# Fitting an antibody to a ferredoxin family protein

The surface this antibody Fv covers on its target, a ferredoxin family protein, is built mostly from helices and loops. It mixes aliphatic and aromatic side chains with a few charged ones. All structures and binding effects here are computed, not measured, and may be mistaken.

Target: MKIYINEEFCSGCGICIEFCPKKILIPSSSLSKKGVFPPMVNKIEECTECKICELYCSDFAIAVEGDNHE

Starting design: VH: EVQLVESGGGLVKPGGSLRLSCAASGFTISNNLMNWVRQAPGKGLEWVGRILGRGKSGPTDYAAPVKGRFTISRDDSKNTLYLQMNSLKSEDTAVYYCTTNIWNYRTGGSPMYWGQGTLVTVSS VL: QSVLTQPPSVSGAPGQRVTISCTGSSSNIGAGWDVYWYQQLPGTAPKLIIYGDDYRRSGVPDRFSASKSGPSASLAITGLQAEDEADYYCQSYVFDGILLTVFGTGTKVTVL

Predicted complex (target, then binder):
Amino acid sequence: MKIYINEEFCSGCGICIEFCPKKILIPSSSLSKKGVFPPMVNKIEECTECKICELYCSDFAIAVEGDNHE
Amino acid sequence: EVQLVESGGGLVKPGGSLRLSCAASGFTISNNLMNWVRQAPGKGLEWVGRILGRGKSGPTDYAAPVKGRFTISRDDSKNTLYLQMNSLKSEDTAVYYCTTNIWNYRTGGSPMYWGQGTLVTVSS
Amino acid sequence: QSVLTQPPSVSGAPGQRVTISCTGSSSNIGAGWDVYWYQQLPGTAPKLIIYGDDYRRSGVPDRFSASKSGPSASLAITGLQAEDEADYYCQSYVFDGILLTVFGTGTKVTVL
């Protein structure tokens, strides 16, 4: 299970952090080049591949990839 | 300071239409989750819908009782959220609240702010 | 529709402790989403008092606290005061094709 975050696209709205039921995502501790705090992955082993974070990201900055023989 | 002011409520007959406005100040609505929540007289809170993302037609979600009849939109240049209500029913009678969740990096959460509400009465 | 169940009313004397339960299911609170708590004084709009399960909003007295366990959450008010007499709602989420926001049924707190 991998979660890809493109900091260049992210506007820092925090919706993906709010809407993750397993709290996989937490705020970054440092600013991106856009001057925001993008999400970072914290507990990837608890991810259920629900893709709610991907569904609700208006910036298309986050994608979830399952363990399809990665 | 964050402020939300709803307007446009009033008396309307069943089957009619009404448009509510929510003027926002102290923050930019295009960067935040915006909701409508309603409360029928003497009853509890009921989520109506939300709009997210940027632009006039950001992605929207609706509660089942209003889907297909209500439309949420916003005008970023006026910092104003709208609720278009069509095919109104008596069960739509409620105070309608505009709300926003504003992300707080330091706490890792999105506290919700509420307007004072506007009353919509649907009655023949 | 999915709903979070609260007792219709609770009461306590000044200085006492009251608790308000918020009972959900494995599909909402039990799935892990945050729980929010709102206070609604008579004739006013609701206001947020707790978000992120247990974080007090700035300006909320520390006699308000909250916790979450499994599919349920609880709000506690210690040192009960007359101004605490209000309606209280919990709120969380459930996913059903879209993410639904769900409120609790509401609890009236009466100060005796």

Numbering is sequential along each chain. Binder residues carry VH or VL, and unprefixed residues belong to the target. Each variant is built on and compared with the template, the best design so far.

## 1. VH G53->T

What happens when this CDR-H2 glycine gains a side chain? The substitution is predicted to be beneficial and enters the template. Glycine reaches S58 through a backbone hydrogen bond, whereas threonine bonds to it with its hydroxyl. That polar contact may explain the gain, although VH L52 loses its packing against I15.

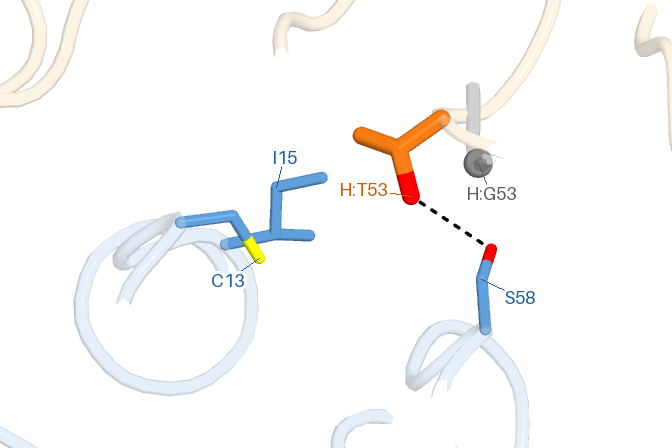
VH G53->T near C13, I15 and S58, with the old side chain gray, the new one orange and target residues blue. Dashes in these pictures mark polar contacts in a single prediction; a bond that most other predictions lack is treated as absent in the text.

## 2. VL W33->F

How does a smaller aromatic fare in CDR-L1? It is predicted to be neutral, so the template stands. Phenylalanine keeps tryptophan's contacts with P21 and I52 but neither packs against F19 nor hydrogen-bonds to its backbone. VL Y93 also stops packing against E18. These contacts seem dispensable here.

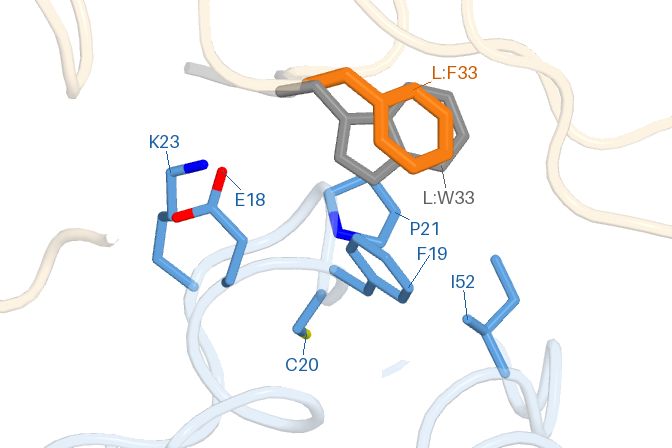
VL W33->F beside F19, P21 and I52.

## 3. VH W103->F

And the same exchange in CDR-H3? This variant is predicted to bind more tightly and becomes the template. Phenylalanine retains C13, G14, I17 and P27 while giving up tryptophan's contacts with G12 and F37, and VH T53 now packs against C13. The smaller ring may settle more easily against this glycine-rich stretch.

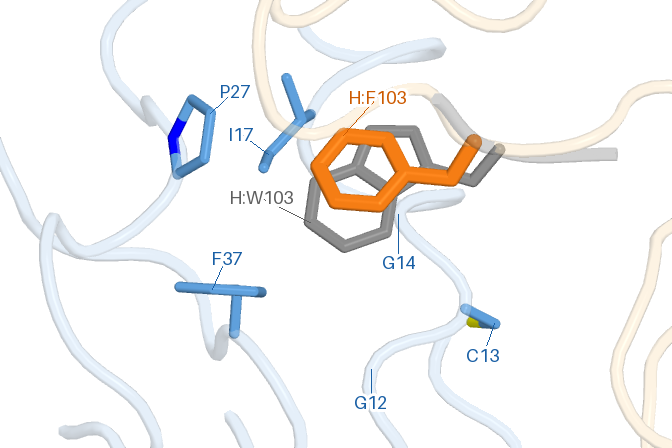
VH W103->F among G12, C13, G14, I17, P27 and F37.

## 4. VH G108->F + VL L99->F

What do phenylalanines in CDR-H3 and CDR-L3 do? Together they make a much poorer predicted binder and are dropped. VH F108 rests on I26 and P27, where glycine only grazed I17 and P27. VL F99 adds I52 to leucine's contacts with F19 and Y56. However, VH R50 stops packing against F19, and VL Y36 against E18. The added bulk may disturb neighbors, but neither substitution can be singled out.

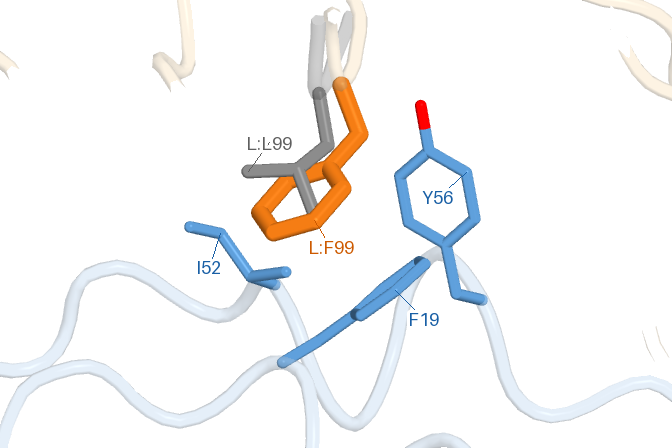
VL L99->F with F19, I52 and Y56.

## 5. VH S110->T + VH M112->H

What follows from changing two nearby CDR-H3 residues? The pair is predicted to be beneficial, and both are carried forward. VH T110 packs against E18, as serine did. VH H112 hydrogen-bonds to E18, where methionine had no lasting target contact, and VH N101 gains a bond to it too.

VL D34 no longer sits close to the like charge of E18, while VH R50 and VL Y36 lose packing against F19 and E18, respectively. A carboxylate better supplied with donors plausibly explains the gain, though the credit belongs to the pair.

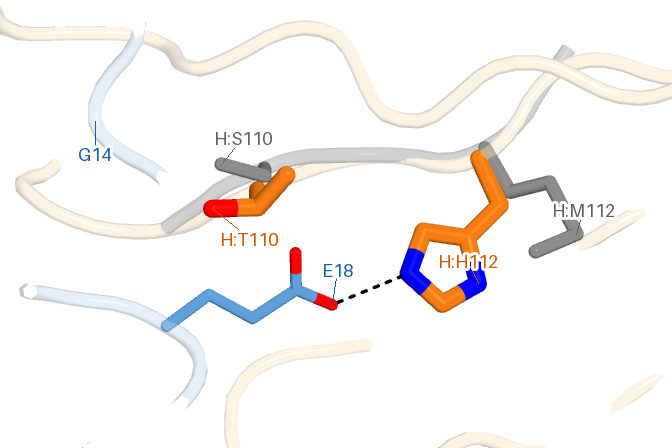
VH S110->T + VH M112->H near G14 and E18.

## 6. VH L52->M + VH T110->L

How do methionine in CDR-H2 and leucine in CDR-H3 combine? The variant is predicted to bind far more weakly, and the template stays. VH M52 adds I15 to leucine's contact with Y56, but VH L110 loses threonine's contact with E18 and finds no replacement. VH T53 loses C13 and its backbone bond to S58, and VH F103 leaves I17. This variant alone cannot apportion the cost.

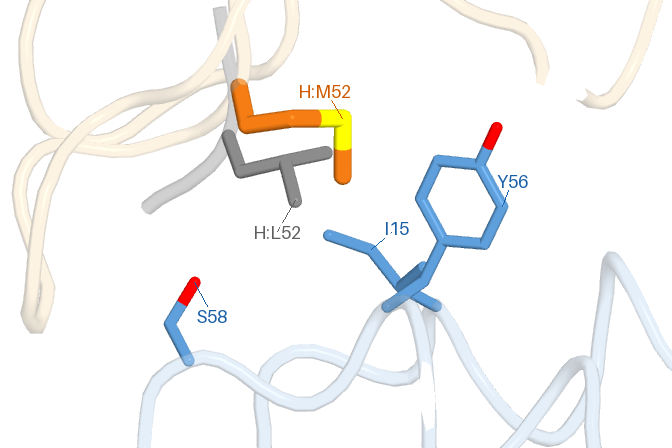
VH L52->M beside I15, Y56 and S58.

## 7. VH T53->L + VL D34->N

What if CDR-H2 gives up a hydroxyl and CDR-L1 a charge? The combination is predicted to be strongly deleterious and is set aside. VH L53 still touches C13 but lacks both of threonine's bonds to S58. VL N34 makes a hydrogen bond to K23 in place of aspartate's salt bridge, and the VH R54 bridge to D59 disappears. Any of these polar losses could contribute.

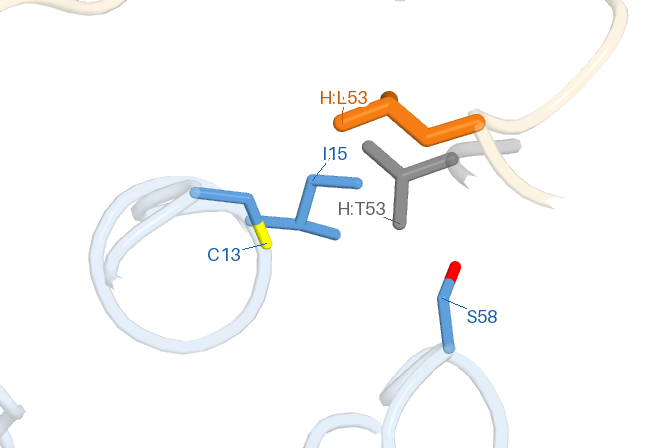
VH T53->L with C13, I15 and S58.

## 8. VH L33->V + VL Y36->K

How does a shorter CDR-H1 side chain fare alongside a CDR-L1 lysine? Predicted binding is much weaker, so neither is kept. VH V33 reaches I15 but, unlike leucine, not F19. VL K36 turns tyrosine's hydrogen bond with E18 into a salt bridge.

VH Y105 gains I17 and P27, but VH N101 loses its bond to E18, VH T53 its side-chain bond to S58, and VH F103 its contact with G14. The new charge pair apparently cannot offset the combined disruption.

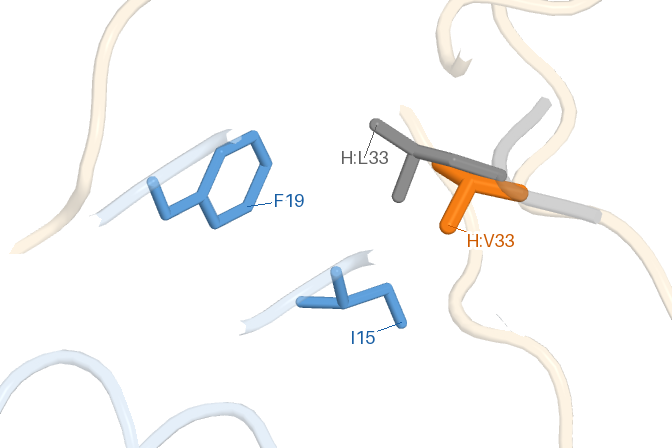
VH L33->V facing I15 and F19.

## 9. VH L52->Y + VL D53->W

What comes of aromatics in CDR-H2 and CDR-L2? This is a far poorer predicted binder, leaving the template unchanged. VH Y52 packs against Y56 just as leucine does. VL W53 forfeits aspartate's salt bridge with K23 and makes no stable target contact. VH T53 also loses C13 and its backbone bond to S58, and VH R54 its bridge to D59. Crowding in CDR-H2, the missing charge, or both may be responsible.

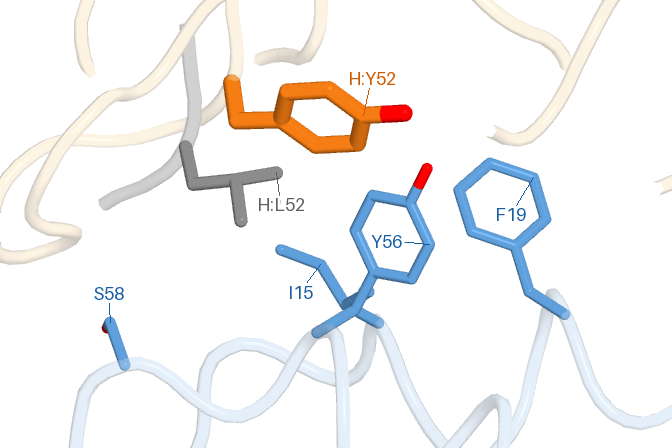
VH L52->Y near I15, F19, Y56 and S58.

## 10. VH R54->K

Does it matter which basic residue occupies this CDR-H2 position? The swap is predicted to be neutral, and arginine stays. Both pack against S58, but lysine hydrogen-bonds to S11 instead of pairing with D59. One polar contact may compensate for the other.

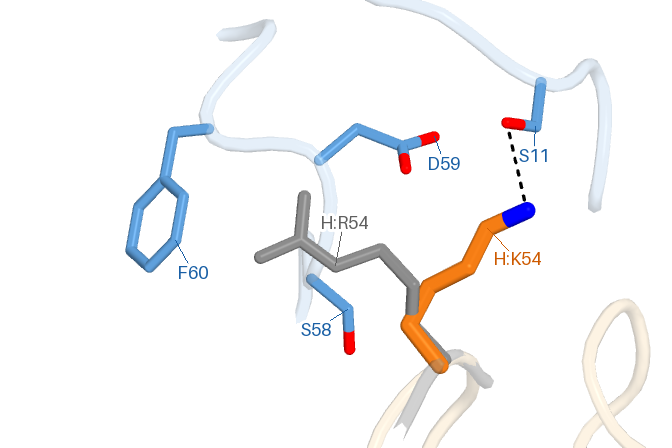
VH R54->K with S11, S58, D59 and F60.

## 11. VL W33->F

How does this CDR-L1 substitution behave on the present template? Predicted binding is again about the same, and tryptophan remains. Phenylalanine keeps P21 and I52 and loses both contacts with F19. VH N101 gains packing against E18, while VL D53 loses its bridge to K23, suggesting that this bridge is not essential by itself.

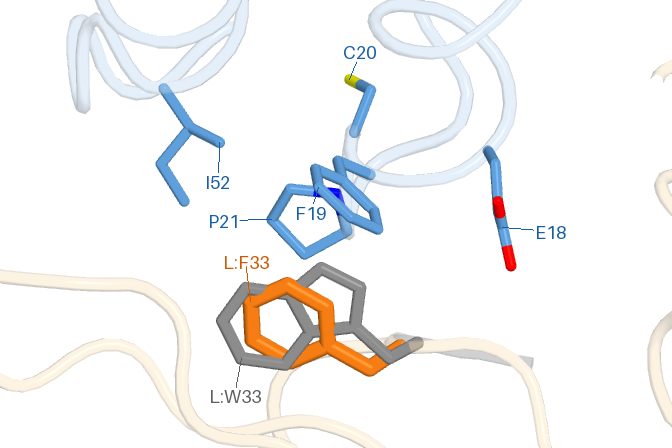
VL W33->F beside E18, F19, P21 and I52.

## 12. VH L52->M

What does the CDR-H2 methionine do alone? It is predicted to be neutral and is not adopted. It again adds I15 to the contact with Y56, without evident benefit. The large drop in variant 6 therefore probably comes from VH T110->L, alone or in combination with methionine.

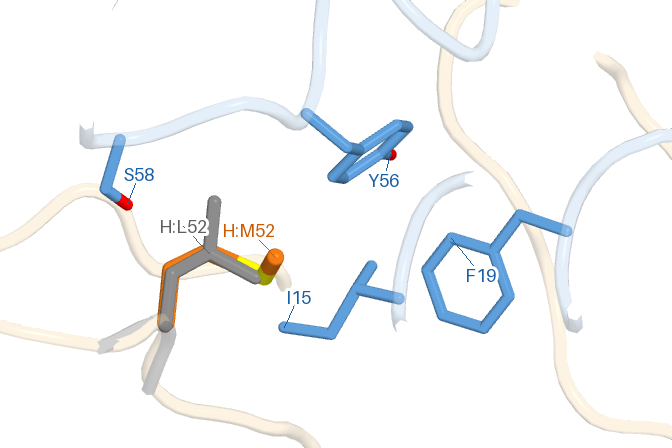
VH L52->M among I15, F19, Y56 and S58.

## 13. VH T53->L

And the CDR-H2 leucine by itself? The variant is predicted to bind about as tightly as the template, which is retained. Leucine loses the hydroxyl bond to S58 but keeps the backbone bond and C13, and adds I15. Packing can apparently stand in for the hydroxyl. This points to VL D34->N, or the pairing, as the problem in variant 7.

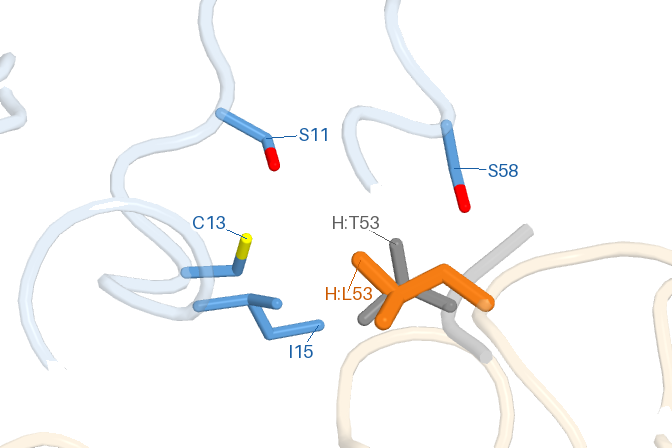
VH T53->L near S11, C13, I15 and S58.

## 14. VH N31->G + VH T110->P

What do glycine in CDR-H1 and proline in CDR-H3 bring? They are predicted to be highly deleterious together and are discarded. VH G31 only brushes C13, like asparagine, while VH P110 loses threonine's contact with E18. VH F103 now touches E18, but VH N101 and VH H112 both lose their bonds to it, and VH Y105 leaves F37. Proline may reshape the loop, though a role for glycine cannot be excluded.

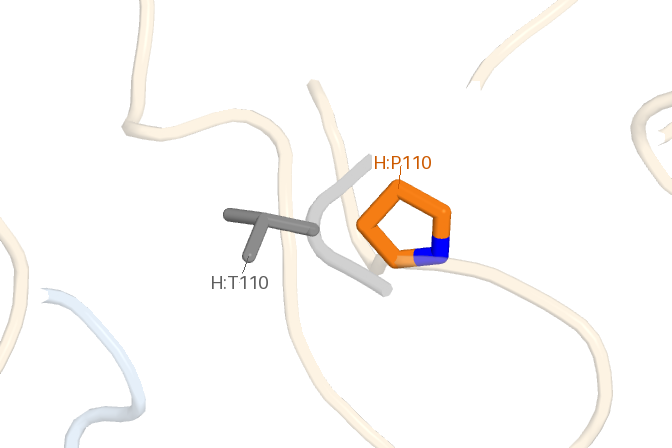
VH T110->P, with the old binder laid onto the new pose and no target residue close enough to draw.

## 15. VH T110->R

How does arginine fare at this CDR-H3 position? It is predicted to bind more weakly, so threonine stays. Arginine forms no salt bridge with E18, against which threonine packs, and merely grazes C13. VH H112 loses its bond to E18, and VH T53 its contact with C13. The long side chain probably does not fit beside the glutamate.

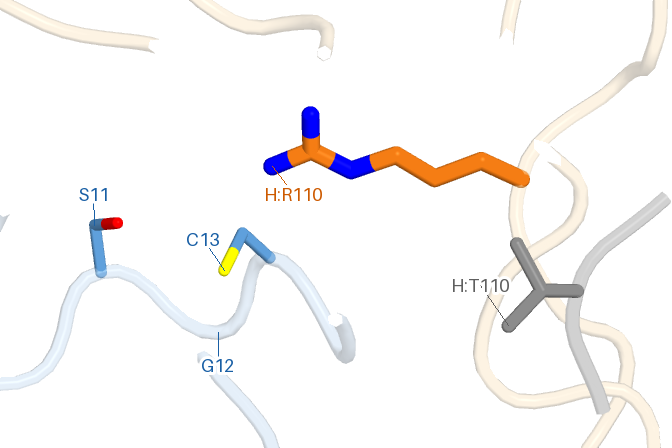
VH T110->R near S11, G12 and C13, with the old binder laid onto the new pose.

## What this target wants from a binder

The best design is variant 5, carrying VH G53->T + VH W103->F + VH S110->T + VH M112->H. It is a far better predicted binder than the starting design, and its interface is modelled with confidence.

Final design: VH: EVQLVESGGGLVKPGGSLRLSCAASGFTISNNLMNWVRQAPGKGLEWVGRILTRGKSGPTDYAAPVKGRFTISRDDSKNTLYLQMNSLKSEDTAVYYCTTNIFNYRTGGTPHYWGQGTLVTVSS VL: QSVLTQPPSVSGAPGQRVTISCTGSSSNIGAGWDVYWYQQLPGTAPKLIIYGDDYRRSGVPDRFSASKSGPSASLAITGLQAEDEADYYCQSYVFDGILLTVFGTGTKVTVL

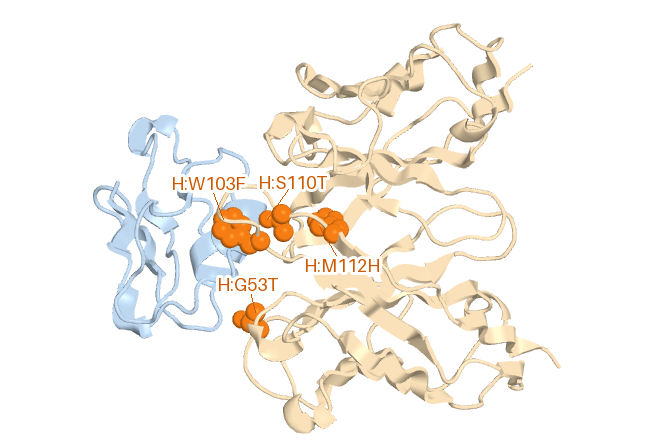
The final complex, with the target pale blue, the binder pale orange and side chains that differ from the start as orange spheres.

The predictions favor surrounding E18 with neutral hydrogen-bond donors, here VH N101, VH H112, VL Y36 and VL Y93, plus a small residue such as VH T110. K23 is met by the acids VL D34 and VL D53, with the case for VL D34 stronger, though indirect.

The hydrophobic patch of I15, F19, P21, I52, L55 and Y56 is covered by VH L33, VH L52, VL W33, VL F95 and VL L99. Phenylalanine is preferred to tryptophan at VH 103, against G14, I17 and P27, whereas either ring serves at VL 33. Near C13 and S58, VH 53 favors threonine over glycine, with leucine comparable to threonine. VH 52 accepts leucine or methionine, and VH 54 either arginine or lysine.

The predictions argue against long side chains or proline at VH 110, although only arginine is tested alone. They also discourage adding aromatic bulk or a positive charge for the sake of one new contact when the surrounding contacts come apart as a result.